A histidine at the end of a short, exposed loop is the most distinctive feature of this site. Its ring can form a hydrogen bond or offer a flat face for packing, so one residue can reward quite different partners. The target is gamma-glutamylcyclotransferase from Oscillatoriales, and the binder is a 70-residue minibinder. All the structures and binding outcomes below were computed, not measured, so each effect on binding is a prediction.

Target sequence: MNRVFAYGSNLDPQRLKLRAPSWDGTFKRARLPQRELRFNKRSFKYGVAANIFPHQHRSVWGIVIELNREDLAAIDRCEGFPIHYDRLSTQLFLDDRREISAYVYRANPEFILEGKTPSSDYLNYVVRGAQACSLPEDYIRAIARLGKTESSVN

Starting design: MEKELTDEEYIISRAIAVIFQIREKGLSAEATRAIFSRYSEREREILEKLAKMSTEEIRALEKRIFQFID

A model of the two together, with the target as the first chain:
């Protein structure tokens, strides 16, 4: 089984299950420290999609899921790995403060696009997914506001 | 049914991103040639073909090949 940190549209459980059919529906809420969420990965369908970027004082919230090899490969294809996003191993904190390793997708430099907002359909996947996963309410409000502005910094 | 990208499709996807970054930044012909020189002969041929296409033509190609991404 492979651990994956989902922080974008794969937070939406129905979307995730369609992409990873063997996923058992379970997850652990997790926090990726010293990063911030941006909507700055070039997407022909959505304008931009979610990405993570270094930040000394912010965190990205999401979920850790466990995928078999076939579902990991299917998610890789949906992410355009290794061309659109790279896949990296990183350390995350669970709600019980345990530290675990999981894969995270981060946009390659060639796919970074600033000054755009995602389509409403894409933002809805992220916000509804975050709600379904019970991510912190102030985080959900912040990412919804971020997805409606052209600023890539806050 | 699973869909796998061929090696050529991966190269095309990367090349498209490069072309769009060049156009977004408004790079000169000289700067563009310098960027292209960093790639293999196969990749440069694809870059040169894409550079002759309109943005609309490239987006149509992208939609046809890569609609499963994101």

That histidine is H84 of the target, which follows G80, F81, P82 and I83. Beside this loop lie a strand carrying K41 and R42, the exposed ring of F44, a short helical stretch with R77, C78 and E79, and a second loop running from P109 to L113. The site is therefore mixed: basic at R42 and R77, acidic at E79 and E110, and greasy at F44, I83 and F111. At each step, try to guess the outcome from the old contacts before reading on.

**Step 1: R14K + I35V**

R14 sat in the binder's helix 1 and I35 in helix 2. The model gave no reliable placement for the starting design, so their earlier contacts are unknown. According to the prediction, R14K + I35V made the binder better at holding the target, and both replacements were carried forward. K14 now lay against the target's I83 and E110, while V35 kept no lasting contact. A lysine suits this spot plausibly because its chain can lie along I83 while its positive charge sits near E110. The two changes were not separated.

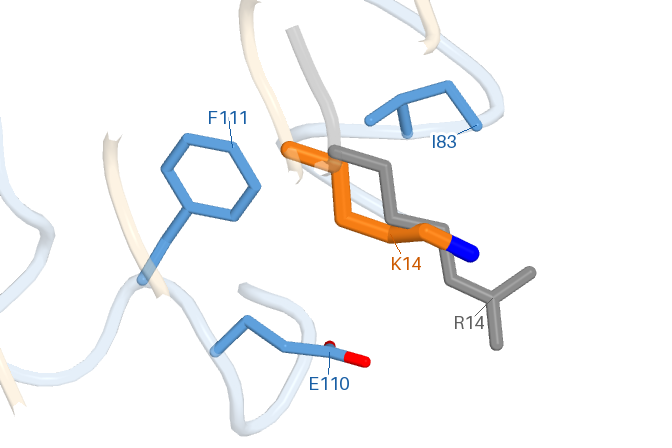
Close-up of R14K with target residues I83, E110 and F111; the old side chain is gray, the new one orange and the target's residues blue. The close-ups each come from a single predicted structure, whose polar contacts are dashed; some don't hold up in repeat predictions, and the text doesn't count them.

**Step 2: K14V + I69T**

In the parent sequence, K14 of helix 1 rested on the target's I83 and E110. I69, in the loop near the binder's C-terminus, covered G80 and H84. The K14V + I69T variant's affinity probably sank far below that of the parent sequence, which stayed unchanged. The model could not place the variant reliably, so no new contacts can be read. Valine lacks lysine's charge and reach, and threonine is more polar than isoleucine; either loss may have mattered.

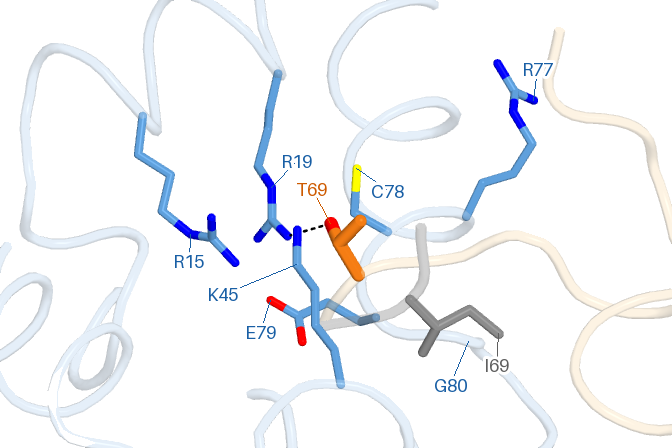
Close-up of I69T with target residues R15, R19, K45, R77, C78, E79 and G80.

**Step 3: E4Q + Q21K**

E4, in the loop before helix 1, lay against the target's R77. Q21, in helix 1, used its side chain to hydrogen-bond to the backbone of P109, E110 and I112, and also packed against E110. When E4Q + Q21K was introduced into the parent sequence, predicted binding to the target declined, and neither replacement was kept. No trustworthy arrangement of the variant emerged. Q4 has no charge to offer R77, and K21 is a longer, charged substitute for a neutral amide, but the pair leaves the blame undivided.

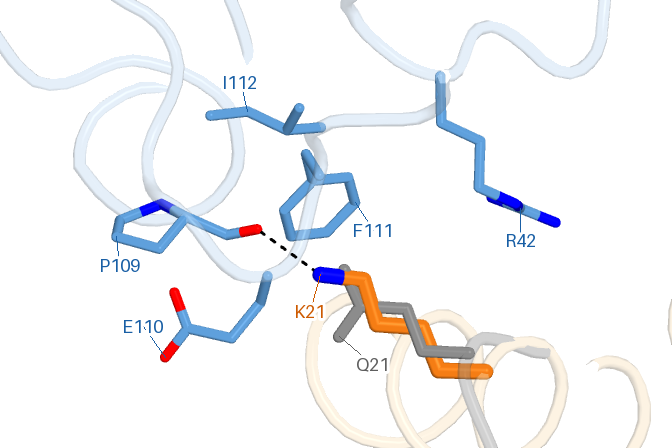
Close-up of Q21K with target residues R42, P109, E110, F111 and I112.

**Step 4: K3Y + Q21L**

K3 sat in the loop before helix 1 without a lasting target contact. Q21 still held the backbone of the target's P109, E110 and I112. Per the model, K3Y + Q21L probably lowered affinity for the target by a wide margin, so the parent sequence stood. The variant's position on the target was too uncertain to interpret. Leucine's side chain cannot form hydrogen bonds, which would leave those backbone groups without their partner. Y3 may have contributed too.

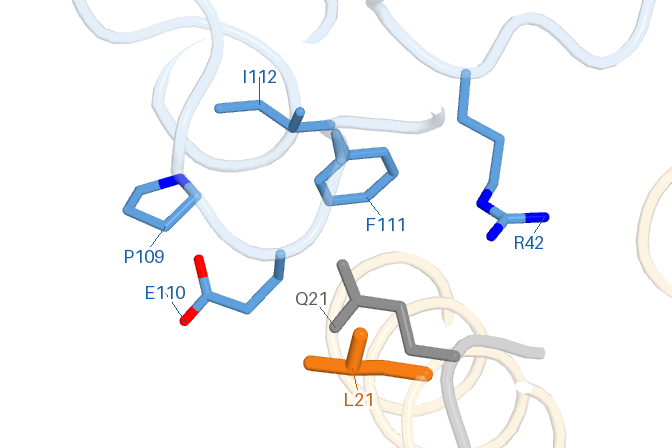
Close-up of Q21L with target residues R42, P109, E110, F111 and I112.

**Step 5: Y10H + F66Y**

Y10, in helix 1, packed against the target's G80 and I83. F66, in helix 4, only grazed F44. Under Y10H + F66Y, the interface was predicted to become neither stronger nor weaker, and the parent sequence was retained. H10 kept I83 but gave up G80, while Y66 settled more firmly against F44. Elsewhere, D70 of the binder lost its backbone hydrogen bonds to R15 and R19 and its packing on K41. Small gains and losses may have offset one another.

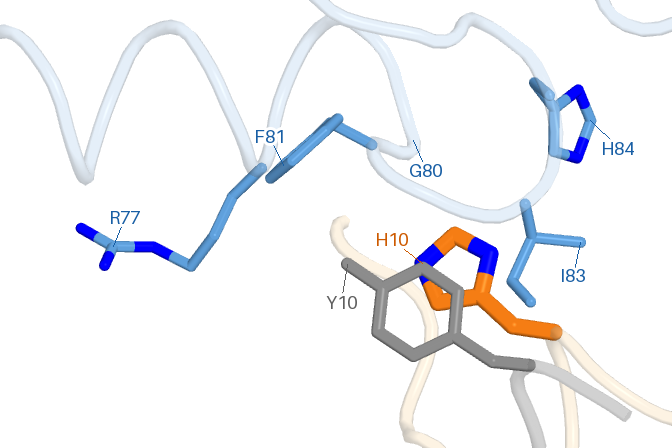
Close-up of Y10H with target residues R77, G80, F81, I83 and H84.

**Step 6: I16L + Q67I**

I16, in helix 1, had no lasting contact with the target. Q67, in helix 4, made only a light touch on K45. According to the prediction, I16L + Q67I made the binder worse at holding the target, and the parent sequence went forward untouched. The new side chains could not be located with confidence. Since the old residues did so little at the interface, their contacts do not explain the decline.

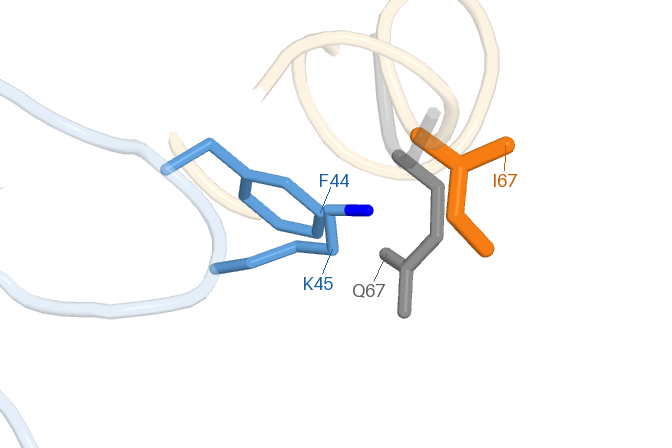
Close-up of Q67I with target residues F44 and K45.

**Step 7: A17L + F20A**

Both positions lie in helix 1. A17 fitted against the target's E110 and F111, and F20 lay over R42. The A17L + F20A variant's affinity probably fell far below that of the parent sequence, and neither change was adopted. The model did not settle on a dependable pose. One replacement added bulk where a small residue had fitted, and the other removed an aromatic ring from R42, so a poorer fit is a reasonable inference. Which change cost more is unknown.

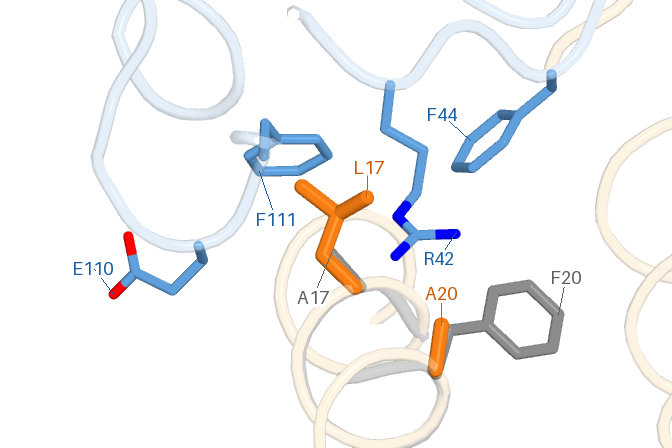
Close-up of A17L and F20A, with the variant laid onto the earlier design's pose, and target residues R42, F44, E110 and F111.

**Step 8: K3D**

This replacement came alone. K3, in the loop before helix 1, still had no steady partner on the target. When K3D was introduced into the parent sequence, predicted binding to the target declined, and lysine stayed at position 3. The variant had no reliable placement, so D3 has no contacts to report. The swap reversed the charge, but the contacts do not show why that should hurt.

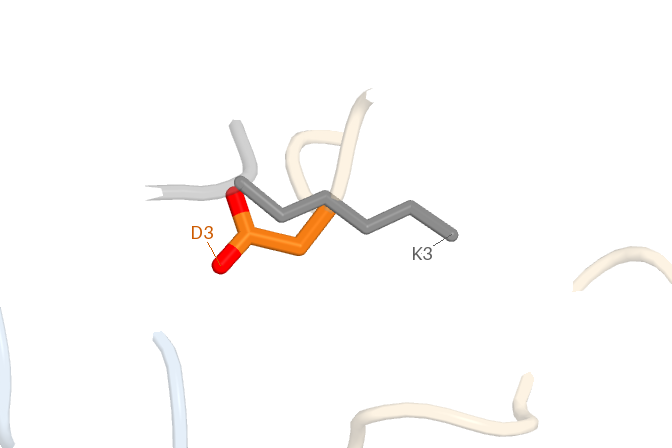
Close-up of K3D, with no target residue close enough to be drawn.

**Step 9: A17K + I69K**

A17 lay against the target's E110 and F111, and I69 covered G80 and H84. This step put a lysine at each position. Per the model, A17K + I69K probably lowered affinity for the target severely, and the parent sequence remained in place. Where the variant would sit was left unresolved. Two long, charged chains replaced a small residue and a greasy one, a poor match for the contacts seen before. The step cannot tell the two effects apart.

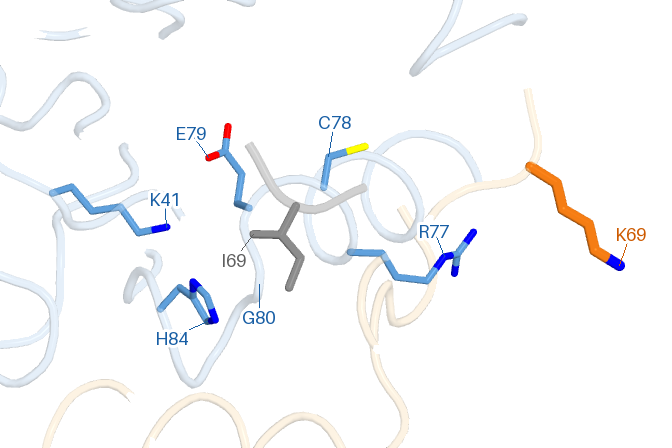
Close-up of I69K, with the variant laid onto the earlier design's pose, and target residues K41, R77, C78, E79, G80 and H84.

**Step 10: K14Y + Q21M**

K14 rested on the target's I83 and E110. One stretch further along helix 1, Q21 hydrogen-bonded to the backbone of P109, E110 and I112. Under K14Y + Q21M, the interface was predicted to become much weaker, and both old residues were kept. Again the model offered no pose worth reading. Tyrosine brings no positive charge to E110, and methionine cannot replace glutamine's amide, so the pair may have removed two useful interactions at once.

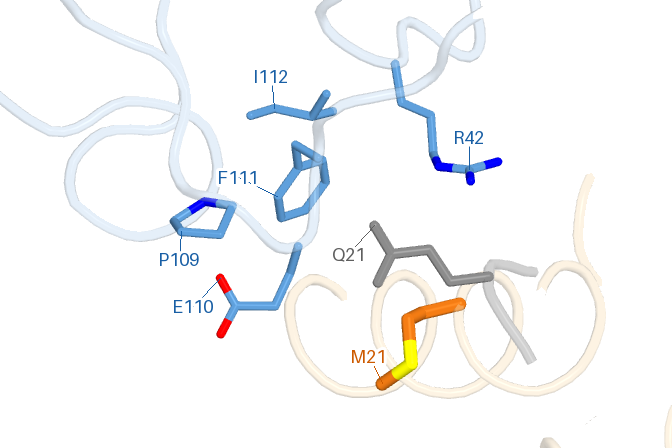
Close-up of Q21M with target residues R42, P109, E110, F111 and I112.

**Step 11: K14E**

Here position 14 changed by itself. In the parent sequence, K14 lay against the target's I83 and E110. According to the prediction, K14E made the binder far worse at holding the target, and the lysine stayed. No reliable contacts were available for E14. The likely reason is charge: a glutamate would bring a second negative group towards E110, where lysine had brought a positive one.

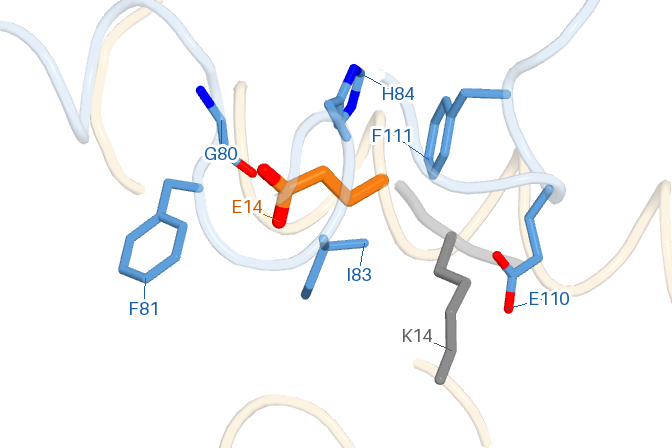
Close-up of K14E with target residues G80, F81, I83, H84, E110 and F111.

**Step 12: S13N**

S13, in helix 1, formed a hydrogen bond with the target's H84. The S13N variant's affinity probably stayed level with that of the parent sequence, which was not updated. N13 also hydrogen-bonded to H84, although D70 of the binder lost its packing on K41. Serine and asparagine are both small and polar, which probably explains why either could serve here.

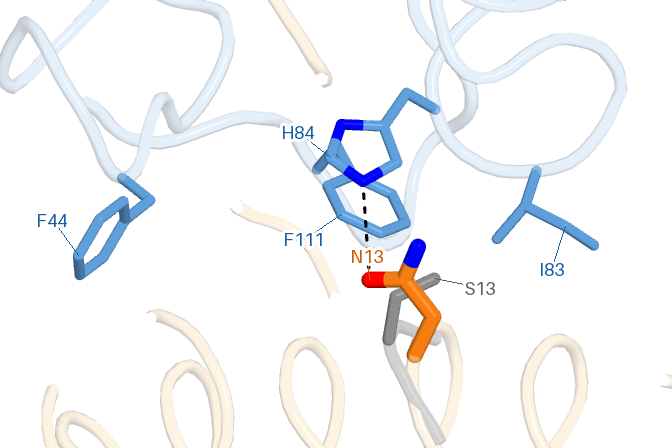
Close-up of S13N with target residues F44, I83, H84 and F111.

**Step 13: Q21R**

This step changed Q21 with no partner. Its side chain held the backbone of the target's P109, E110 and I112 and packed on E110. When Q21R was introduced into the parent sequence, predicted binding to the target declined, and glutamine was retained. The model could not fix the variant in place. Arginine can form hydrogen bonds and its charge might seem welcome near E110, but it is longer than glutamine and probably did not reproduce the same fit.

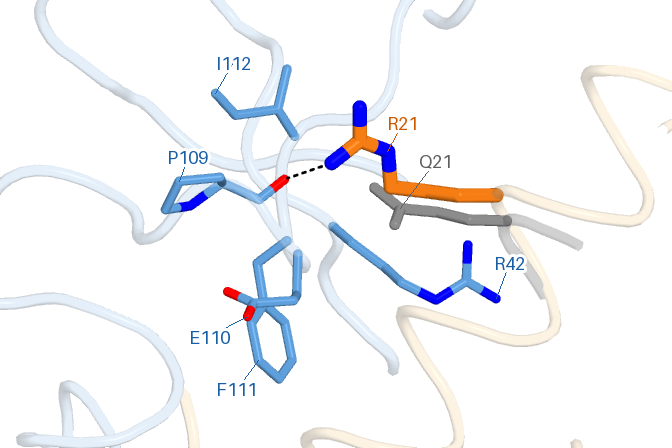
Close-up of Q21R with target residues R42, P109, E110, F111 and I112.

**Step 14: I16A + A17R**

I16 had no lasting target contact, while its neighbor A17 sat against E110 and F111. Per the model, I16A + A17R probably lowered affinity for the target, and neither replacement entered the parent sequence. The variant's pose was too doubtful to supply contacts. Arginine is far bulkier than alanine, so crowding at position 17 is a plausible cause, though the change at I16 is not ruled out.

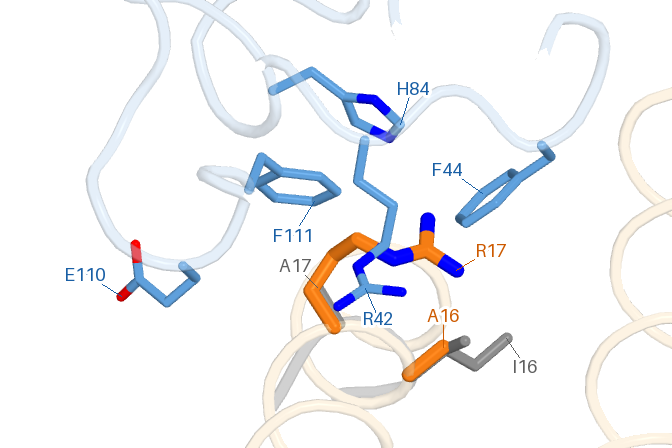
Close-up of A17R and I16A, with the variant laid onto the earlier design's pose, and target residues R42, F44, H84, E110 and F111.

**Step 15: R59Q**

R59, in helix 4, made only a slight contact with the target's F44. Under R59Q, the interface was predicted to become neither stronger nor weaker, and arginine was kept. Q59 grazed F44 just as lightly. Elsewhere, R42 of the target changed partners, losing its salt bridge with the binder's E24 and gaining one with E62. One ionic contact for another fits a level result.

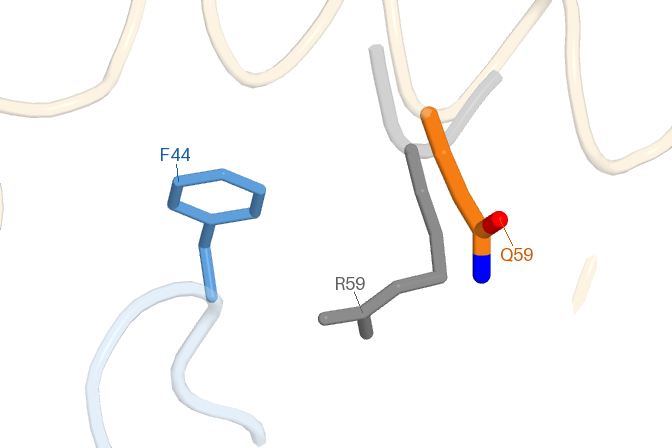
Close-up of R59Q with target residue F44.

**Step 16: K14L + V18R**

Both residues lie in helix 1. K14 touched the target's I83 and E110, and V18 packed against E110. According to the prediction, K14L + V18R made the binder far worse at holding the target, so the parent sequence persisted. The model gave no settled position for the variant. Leucine removed the positive charge at 14 while arginine introduced one at 18, and the altered size and charge pattern probably disturbed the fit. The separate shares are unknown.

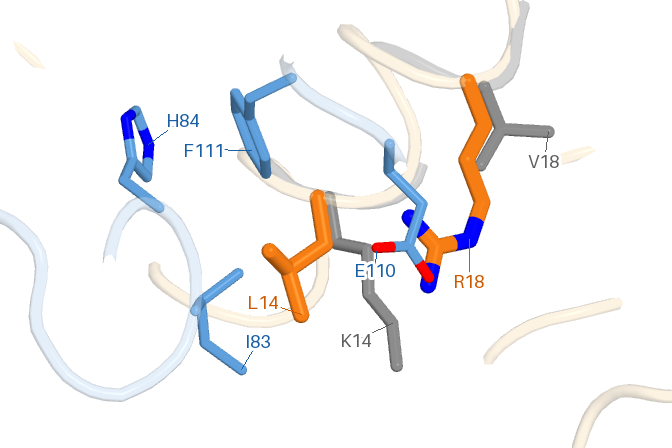
Close-up of K14L and V18R, with the variant laid onto the earlier design's pose, and target residues I83, H84, E110 and F111.

**Step 17: E2A**

E2, near the binder's N-terminus, had no lasting contact with the target. The E2A variant's affinity probably rose above that of the parent sequence, and A2 became part of the new parent. A2 now packed against R77 and C78. Alanine's small, uncharged side chain probably let the loop lie close to that surface. As the only change, it can be credited with the predicted gain.

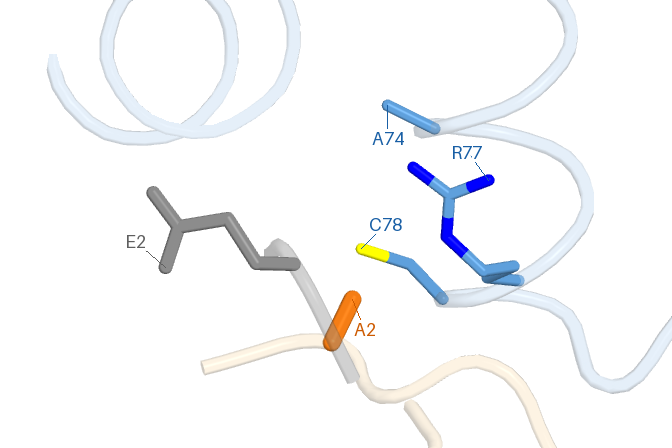
Close-up of E2A, with the old binder laid onto the new pose, and target residues A74, R77 and C78.

**Step 18: K3W + I69N**

In the new parent sequence, K3 lightly touched the target's R77, and I69 still covered G80 and H84. When K3W + I69N was introduced, predicted binding to the target declined sharply, and the parent sequence was left as it was. The model found no convincing pose. Asparagine is polar where isoleucine had offered a greasy surface, which may have weakened that packing. The bulky W3 could also have played a part.

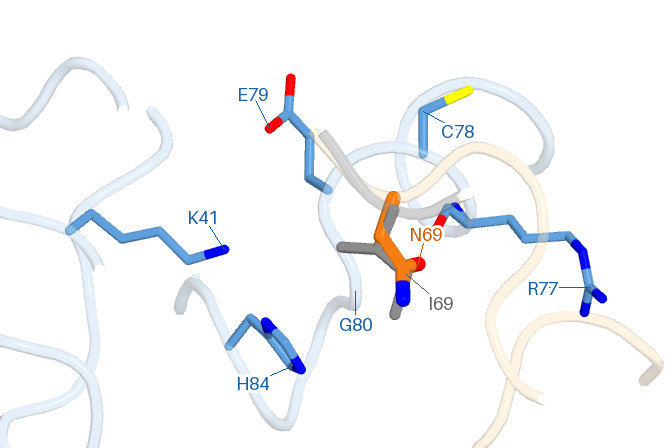
Close-up of I69N with target residues K41, R77, C78, E79, G80 and H84.

**Step 19: K3R + F66D**

K3 grazed the target's R77, and F66, in helix 4, had no lasting contact. Per the model, K3R + F66D probably boosted affinity for the target by a large margin, and both replacements were carried forward. R3 touched R77 as lightly as before, whereas D66 hydrogen-bonded to H84 and packed against it. Y10 gained P82 but lost G80, and Q67 lost its backbone hydrogen bond to K45. An acidic, polar side chain suits a histidine, so D66 is the likelier source of the gain, but the pair was never split.

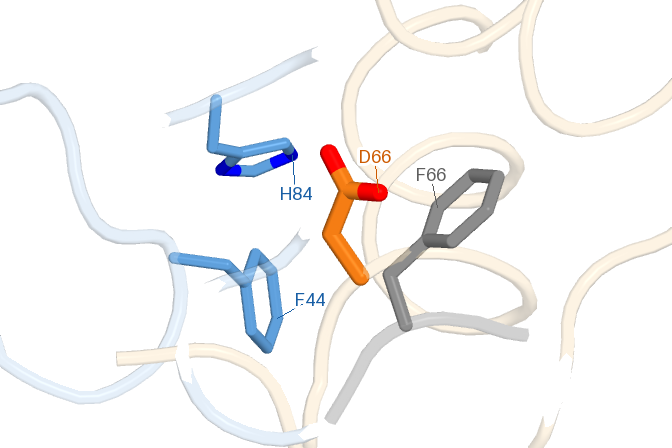
Close-up of F66D with target residues F44 and H84.

**The final design**

The last parent sequence was the best design overall, and its predicted binding was far better than that of the starting design. It carried E2A, K3R, R14K, I35V and F66D.

Final sequence: MARELTDEEYIISKAIAVIFQIREKGLSAEATRAVFSRYSEREREILEKLAKMSTEEIRALEKRIDQFID

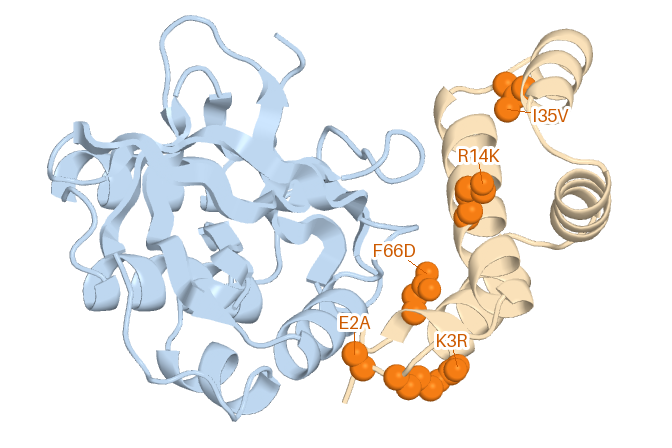
The whole final complex, with the target pale blue, the binder pale orange and the side chains that differ from the start shown as orange spheres.

**What this target wants from a binder**

The predictions favor a helix 1 that meets the P109 to I112 loop with well-matched side chains. Position 21 wants glutamine, whose side chain reaches the loop's backbone; lysine, leucine, methionine and arginine all fared worse, though only arginine was tested alone. Position 14 favors lysine near E110. Glutamate alone was strongly unfavorable there, and valine, tyrosine and leucine failed in pairs. Position 17 seems to need a small residue, since leucine, lysine and arginine all lost, each alongside another change.

Around H84, the predictions favor small polar residues at 13, where serine and asparagine performed alike, and aspartate at 66, with the doubt that it arrived with K3R. Position 69 appears to want a greasy residue against G80 and H84: threonine, lysine and asparagine all lost, always in pairs. At the N-terminus, alanine at 2 has the clearest support. A basic residue looks safest at 3, where aspartate alone was unfavorable.

R42 is best met by an acidic partner such as E24, with F20 packed nearby. Above all, the predictions advise against placing negative charge beside E110, bulk at position 17, or polar side chains where I69 covers the loop.